Client: The target is regulatory protein GemA from Thermodesulfobacteriota: MDRNAMLAKIHIGRKTMGWDEDAYRDVLRGRYGVDSAAKLKPADLADMCAYLAGQGVSFKPAAKAKEKARWYAIPDRTPHCQQKRYIAALWRALGWKASGLDTRCKKQFGVDKFLWLHDQDKLQILAKDLHNRCKKRGIDPTPC

The starting nanobody, numbered sequentially along its chain, is: EVQLVESGGGLVQAGGSLRLSCVASGIISDDDVMAWYRQPPGNERDWVATIYGSRKVYADSVKGRFTVSRDNAKNTLYLQMNSLEPEDTATYYCWDSDRDIWGQGTLVTVSS

The two are predicted to dock like this:
């Protein structure tokens, strides 16, 4: 298991349990004898994740469901859905946060939400711009 | 260090015309997406027009009356405003995608 993935789960669990910093450090001291997650060995990280799951903490995709919405899961019935999926894929490939796509559409075309952008000429401008940015950075811009 | 400076605003009668300019430091490429916005008195900033290479798009309220253009040799974005109406009264701003900044604005007042 990737260390960063286990640390992310522990962070989710800490927030879910409502632990402040002192409570969190007390758990680390009590279970593992350390005062920082940075000192947890891989086995202790895995045990901490299992402990939180046993306490009812879900590492469920509520964040992944929100991330899917943030990455513009684009329903088949959405106008221009394939073009929008292409644009979203380019945006993601550039390493930019999904929320930034709404901000870009607002600044570039005055449209508050990317999913509300229906004008074909605006969509083509956005797609071409992002395609060119991917090419300049050596990122493969082909969606398929 | 990068600046956008709008100019060409003023008082004009309804039915008149104005040409706005936006001079941008360092813009020499058609690959840059640029836009015009306007902020009517007491209102939010509204999108007006966007240009990218040869592609131009306009807000419905200005389509057919306004034309956006660019002169790369002068690093200048233009907005030609014709058949002006009192509802076009606003401070006009330009925006540049590479710089992600706004200019200071130029006021256009259209009297009836």
């Amino acid at each position: 298991m990737d260390r960063n993935a286990m640390l992310a789960k522990i962070h989710i669990g800490r927030k879910t349990m409502g632990w402040d910093e002192d409570a969190y450090r007390d758990v680390l001291r009590g279970r593992y004898g350390v005062d920082s997650a940075a000192k947890l060995k891989p086995a202790d990280l895995a045990d901490m994740c299992a402990y939180l799951a046993g306490q009812g903490v879900s590492f469920k995709p509520a964040a992944k469901a929100k991330e899917k919405a943030r990455w513009y899961a684009i329903p088949d019935r959405t106008p221009h859905c394939q073009q929008k999926r292409y644009i979203a894929a380019l945006w993601r490939a550039l390493g930019w946060k999904a929320s930034g796509l709404d901000t870009r559409c607002k600044k570039q075309f005055g449209v508050d939400k990317f999913l509300w952008l229906h004008d074909q000429d605006k969509l083509q401008i956005l797609a071409k711009d992002l395609h060119n940015r991917c090419k300049k950075r050596g990122i493969d811009p082909t969606p398929c | 260090e990068v600046q956008l400076v709008e100019s060409g605003g003023g008082l004009v009668q309804a039915g008149g015309s104005l040409r706005l300019s936006c001079v941008a430091s360092g813009i020499i490429s058609d690959d840059d997406v640029m836009a015009w916005y306007r902020q009517p008195p007491g209102n939010e900033r509204d999108w007006v027009a966007t240009i990218y290479g040869s592609r131009k798009v306009y807000a419905d309220s200005v389509k057919g009356r306004f034309t956006v253009s660019r002169d790369n040799a002068k690093n200048t974005l233009y907005l030609q405003m014709n058949s002006l109406e009192p509802e076009d009264t606003a401070t006009y701003y330009c925006w540049d995608s590479d710089r992600d900044i706004w200019g200071q604005g130029t006021l256009v007042t259209v009297s009836s």

Consultant: All structures and binding effects here are predicted; none are measured.

Client: Would a candidate with Asp31→Tyr and Val33→Ile in CDR1, plus Arg55→Ile in CDR2, bind less well than the starting design?

Consultant: Yes, far less well in the prediction, with no reliable placement on the target. It gives up Asp31's salt bridge to target Lys136 and Arg55's hydrogen bond to target Gln124, and enlarges the side chain against target Gln108 and Asp129. No single mutation can be blamed.

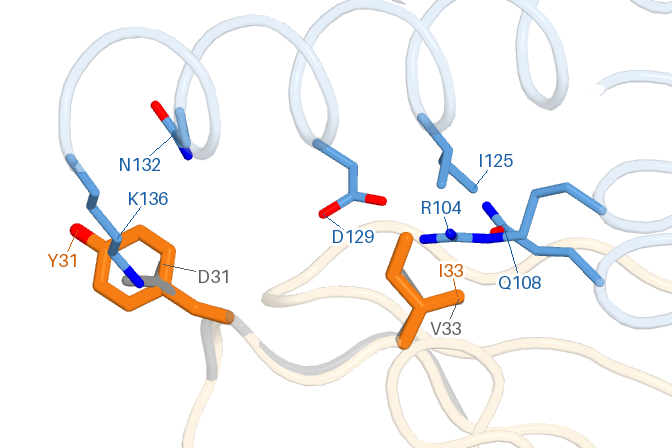
Val33→Ile and Asp31→Tyr, overlaid on the earlier pose near target Gln108, Asp129 and Lys136, with old side chains gray, new ones orange and target residues blue. These views use one predicted model apiece and draw its polar contacts as dashes; the text goes by what most predictions agree on, which may be fewer bonds.

Client: Should Asp31→Asn and Val33→Ala, with Asp100→Lys in CDR3, be considered a gain-of-binding candidate?

Consultant: No, it is predicted to lose binding heavily, and its position is unresolved. Binder Asp100 pairs with target Lys107, so lysine there may bring repulsion. The Lys136 salt bridge also goes, and alanine offers less packing surface.

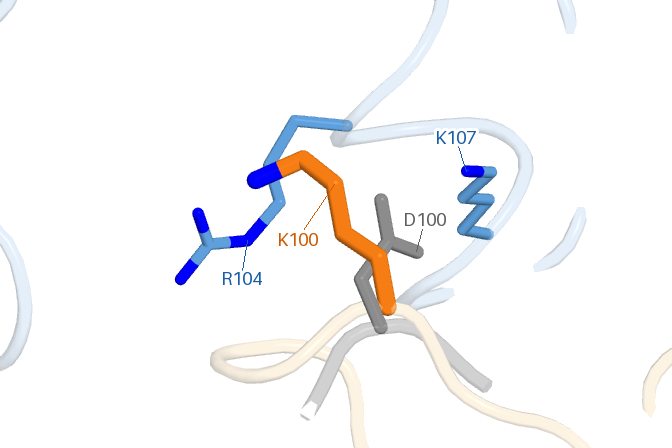
Asp100→Lys, overlaid on the earlier pose beside target Arg104 and Lys107.

Client: Any binding benefit from Thr50→Val, Arg55→His and Val57→Tyr, all in CDR2?

Consultant: None. The set is a large predicted liability, with no convincing complex. Valine lacks the hydroxyl Thr50 offers to the target's Gln108 backbone. Tyrosine may also be too bulky where Val57 nestles among target Phe109, Asp121, Lys122 and Ile125.

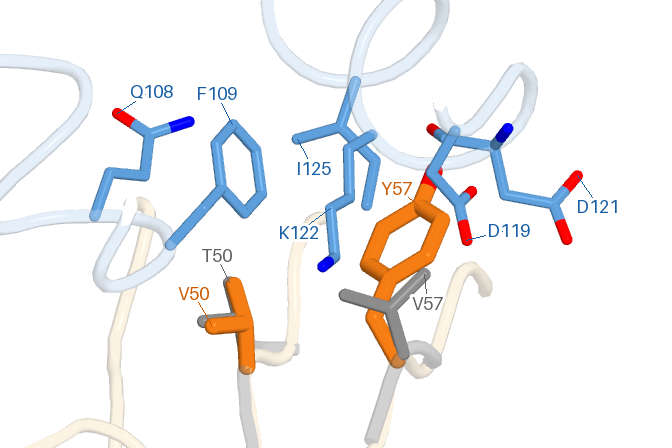
Val57→Tyr and Thr50→Val, overlaid on the earlier pose near target Gln108, Phe109, Lys122 and Ile125.

Client: Predict how Ser29→Asp in CDR1, Arg55→Glu and Asp98→Ala in CDR3 affect complex formation.

Consultant: It is predicted to be strongly disfavoured, with no dependable docking. Binder Ser29 has no steady contact to lose, but Asp98's salt bridge to target Arg133 goes, and the charge beside target Gln124 and Ile125 reverses. Their effects cannot be separated.

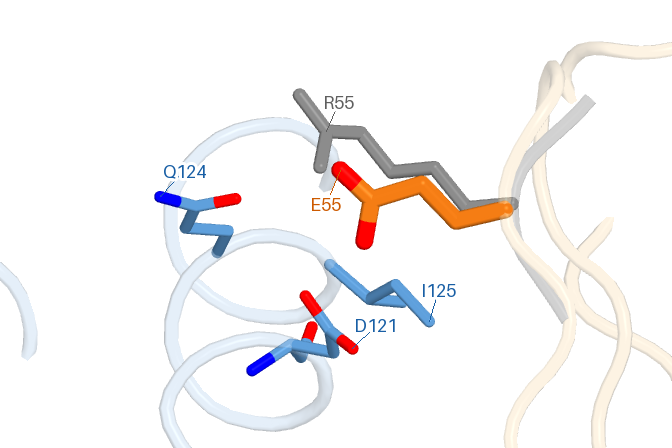
Arg55→Glu, overlaid on the earlier pose near target Asp121, Gln124 and Ile125.

Client: Are Arg55→Ser, with Ser97→Asp and Asp98→Thr in CDR3, likely to make the binder stickier?

Consultant: No, it is predicted to be much less sticky, and its placement is uncertain. The acid shifts from position 98 to 97, where serine only grazes target Arg104 and Arg133. Serine at 55 may be too short to cover target Ile125.

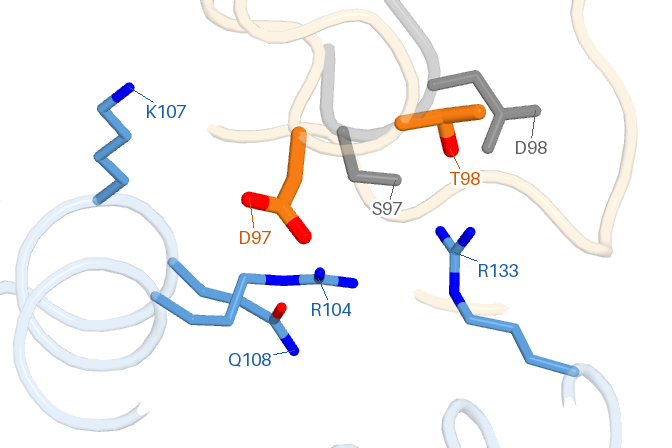
Ser97→Asp and Asp98→Thr, overlaid on the earlier pose near target Arg104 and Arg133.

Client: Would the Asp31→Gly, Arg55→Asn and Asp100→Pro candidate bind less well than the best design so far?

Consultant: Yes, a steep drop is predicted, without a trustworthy binding arrangement. The salt bridges to target Lys136 and Lys107 both go, and glycine and proline may alter the loop shapes. The starting design still leads.

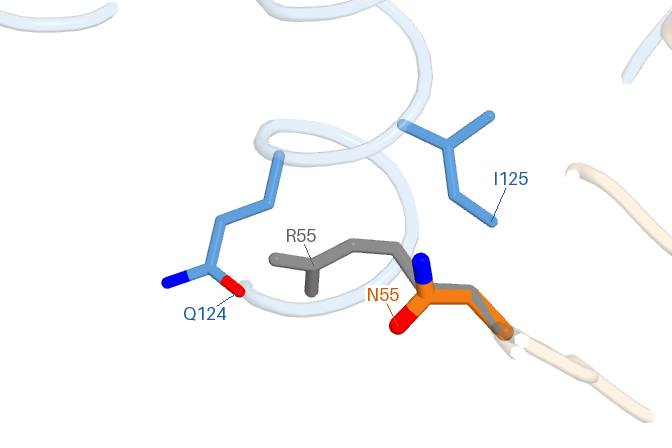
Arg55→Asn, overlaid on the earlier pose beside target Gln124 and Ile125.

Client: Should Ala35→Val in CDR1, Arg55→Leu and Asp98→Leu count as a gain-of-binding candidate?

Consultant: Yes, it gains predicted binding, and all three carry forward. Leu55 trades arginine's hydrogen bond for packing against target Gln124, Ile125 and Lys128, whose hydrocarbon portions plausibly suit leucine. Binder Val35, like the alanine, only brushes target Lys107 and Gln108. The gain comes despite losing Asp98's salt bridge to target Arg133 and binder Tyr52's hydrogen bond to target Asn132. The credit belongs to the set.

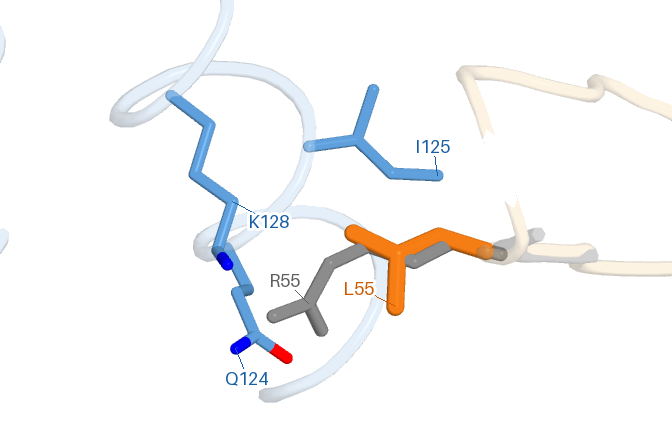
Arg55→Leu beside target Gln124, Ile125 and Lys128.

Client: Any binding benefit from Val33→Thr alone?

Consultant: Yes, a predicted benefit, making this the best design so far. Threonine keeps valine's branched shape and its packing on target Gln108, while its hydroxyl hydrogen-bonds to target Asp129, probably a better match for that acid. Binder Thr50 also gains contact with target Ile125, and Tyr52 hydrogen-bonds to the target's Lys128 backbone.

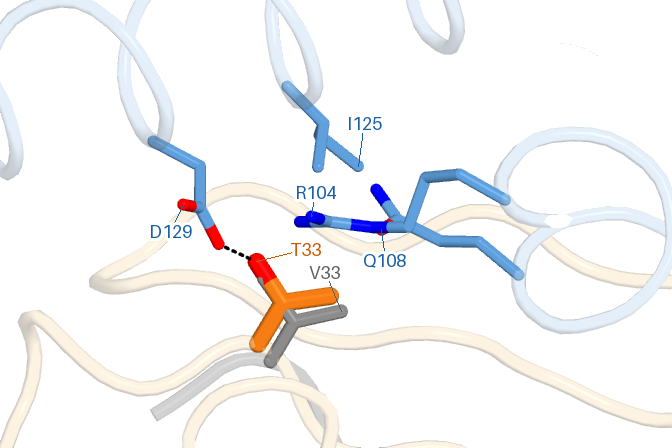
Val33→Thr near target Gln108 and Asp129.

Client: Predict the outcome of Thr33→Gly, Val57→Ala and Leu98→Thr on complex formation.

Consultant: It is predicted to be heavily disfavoured. Gly33 loses hold of target Gln108 and Asp129, and Ala57 keeps only Phe109 of its target neighbours. Position 98 still just skims target Arg133, while binder Tyr52 switches its hydrogen bond back to Asn132. Shrinking two well-packed side chains is the likely cost.

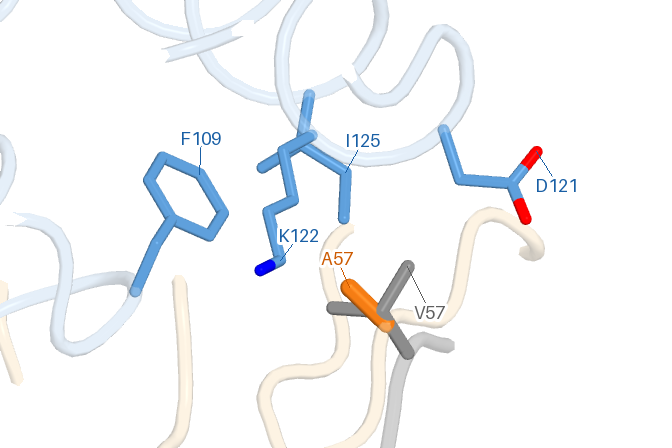
Val57→Ala among target Phe109, Asp121, Lys122 and Ile125.

Client: Are Asp31→Thr, Ser97→Asp and Asp100→Glu likely to make the binder stickier?

Consultant: Yes, it is predicted to be stickier, and all three are kept. Asp97 turns glancing contacts into salt bridges with target Arg104 and Arg133 and hydrogen bonds with Arg104 and Gln108. Those arginines may offset its closeness to the target's like-charged Asp129. Glu100 pairs with target Arg104 instead of Lys107, and Thr31 replaces the Lys136 salt bridge with a hydrogen bond. Asp97 looks important, but it is not tested alone and also appears in an earlier losing combination.

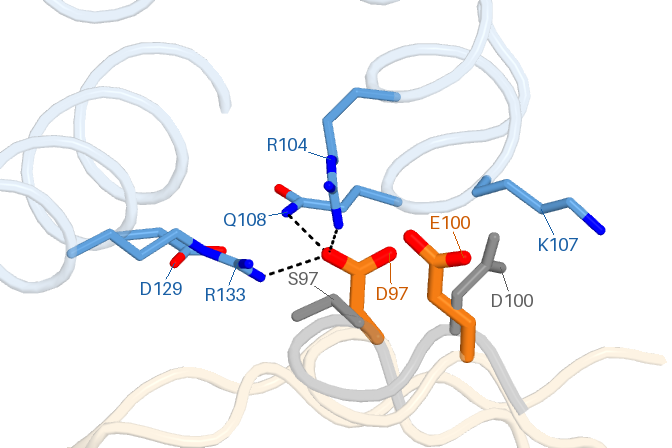
Ser97→Asp and Asp100→Glu near target Arg104, Lys107, Gln108, Asp129 and Arg133.

Client: Would Ile101→Val in CDR3 bind less well than the best design so far?

Consultant: No, it is predicted to bind about as well. Neither side chain steadily touches the target, which probably explains why trimming it matters little. Ile101 stays.

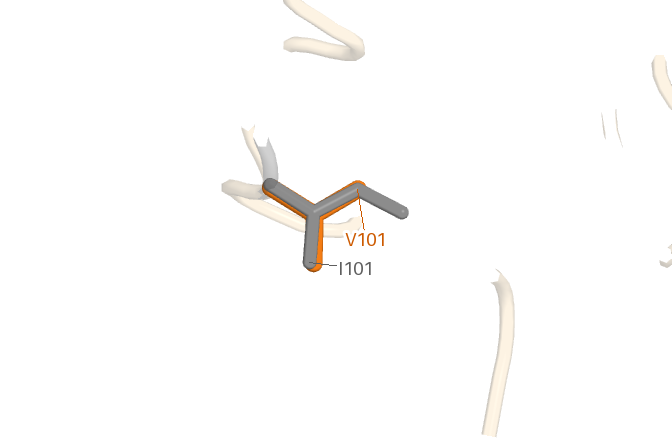
Ile101→Val, with no target residue close enough to be drawn.

Client: Should Thr31→Tyr, Tyr52→Lys in CDR2 and Asp97→Ser be considered a gain-of-binding candidate?

Consultant: No, the predicted loss is large, and no clear complex emerges. Serine cannot keep Asp97's salt bridges. Lysine replaces a ring lying against target Ile125, Lys128 and Asp129, and Tyr31 puts bulk beside target Asn132 and Lys136. Any of these could contribute.

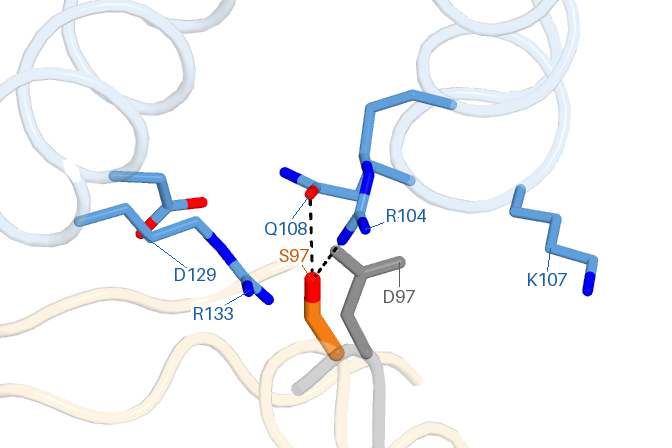
Asp97→Ser, overlaid on the earlier pose near target Arg104, Gln108 and Arg133.

Client: Any binding benefit from Tyr52→Phe?

Consultant: None. It is a predicted liability. The ring still rests on target Ile125, Lys128 and Asp129, but the hydrogen bond to the Lys128 backbone disappears. Since only the hydroxyl is removed, that bond appears to matter, and Tyr52 stays.

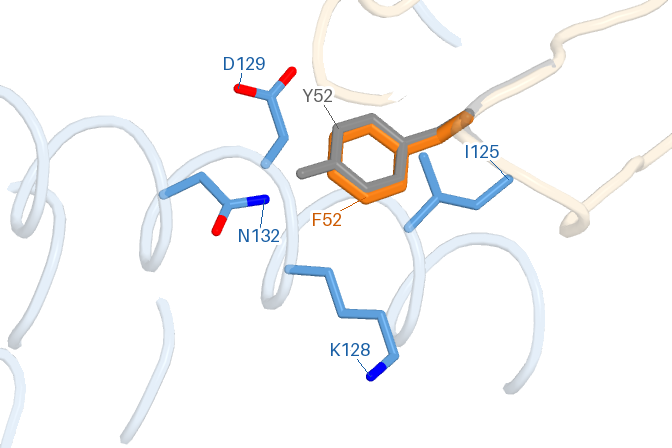
Tyr52→Phe beside target Ile125, Lys128, Asp129 and Asn132.

Client: Predict the outcome of Thr33→Val on complex formation.

Consultant: It is predicted to be essentially unaffected, so threonine remains. Valine loses the hydrogen bond to target Asp129 but packs against it and Gln108. Threonine's earlier advantage therefore seems to depend on the surrounding design, though the contacts do not show why.

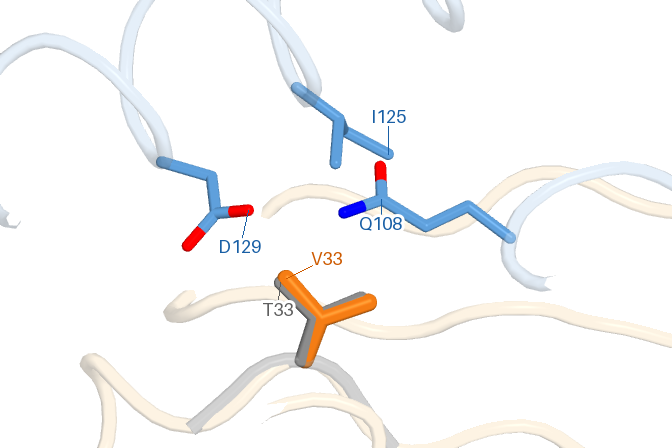
Thr33→Val near target Gln108, Ile125 and Asp129.

Client: Is Thr50→Lys likely to make the binder stickier?

Consultant: No, this one mutation makes it far less sticky in the prediction, leaving no credible docked arrangement. Thr50 hydrogen-bonds to the target's Gln108 backbone and fits against Phe109 and Ile125. A long, charged side chain probably cannot be accommodated in that snug, largely nonpolar spot.

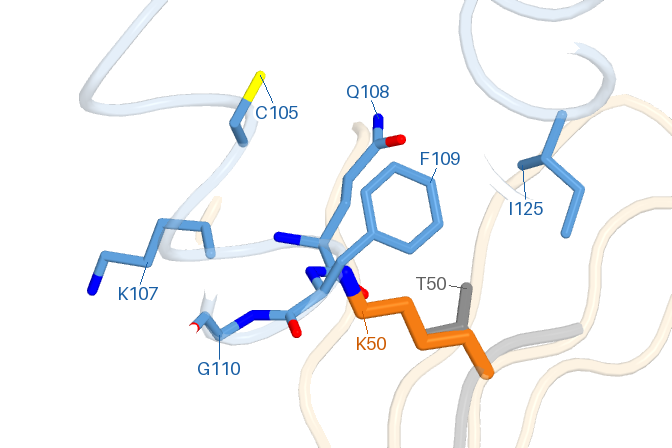
Thr50→Lys, overlaid on the earlier pose near target Gln108, Phe109 and Ile125.

Client: Which design is best overall?

Consultant: The one carrying Asp31→Thr, Val33→Thr, Ala35→Val, Arg55→Leu, Ser97→Asp, Asp98→Leu and Asp100→Glu. It is predicted to bind far better than the start, with moderate confidence in the interface. Its sequence is: EVQLVESGGGLVQAGGSLRLSCVASGIISDTDTMVWYRQPPGNERDWVATIYGSLKVYADSVKGRFTVSRDNAKNTLYLQMNSLEPEDTATYYCWDDLREIWGQGTLVTVSS

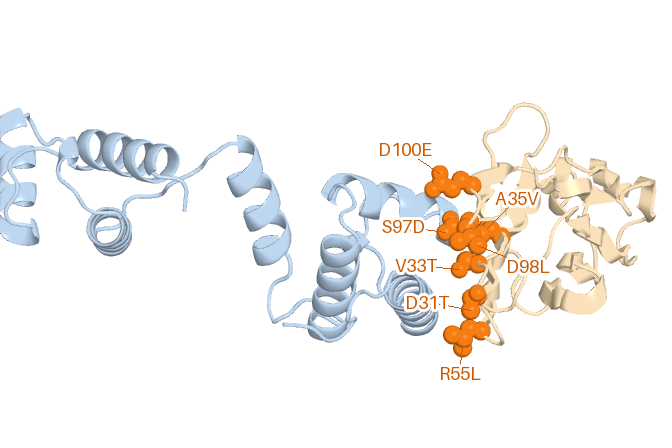
The whole final complex, with the target pale blue, the binder pale orange and side chains that differ from the start as orange spheres.

Client: What does this target want from a binder?

Consultant: The predictions favour close packing on its largely helical surface around Phe109 and Ile125, supplied by binder Thr50, Tyr52, Leu55 and Val57. Single mutations most directly support a compact residue at 50 and tyrosine's hydroxyl at 52. Binder Tyr37, Trp47 and Trp95 contact the target's Lys106 to Gly110 stretch, but are never varied.

The favoured design also places acids at binder 97 and 100 toward target Arg104, with 97 reaching Arg133 too, and threonine at 31 toward Lys136. Position 33 suits a small branched residue, threonine or valine.

The predictions argue against lysine at 50 and phenylalanine at 52. With less certainty, because these mutations come in groups, they discourage shrinking 33 and 57, tyrosine at 31 or 57, lysine at 52, and removing or reversing the negative charge at 97 and 100.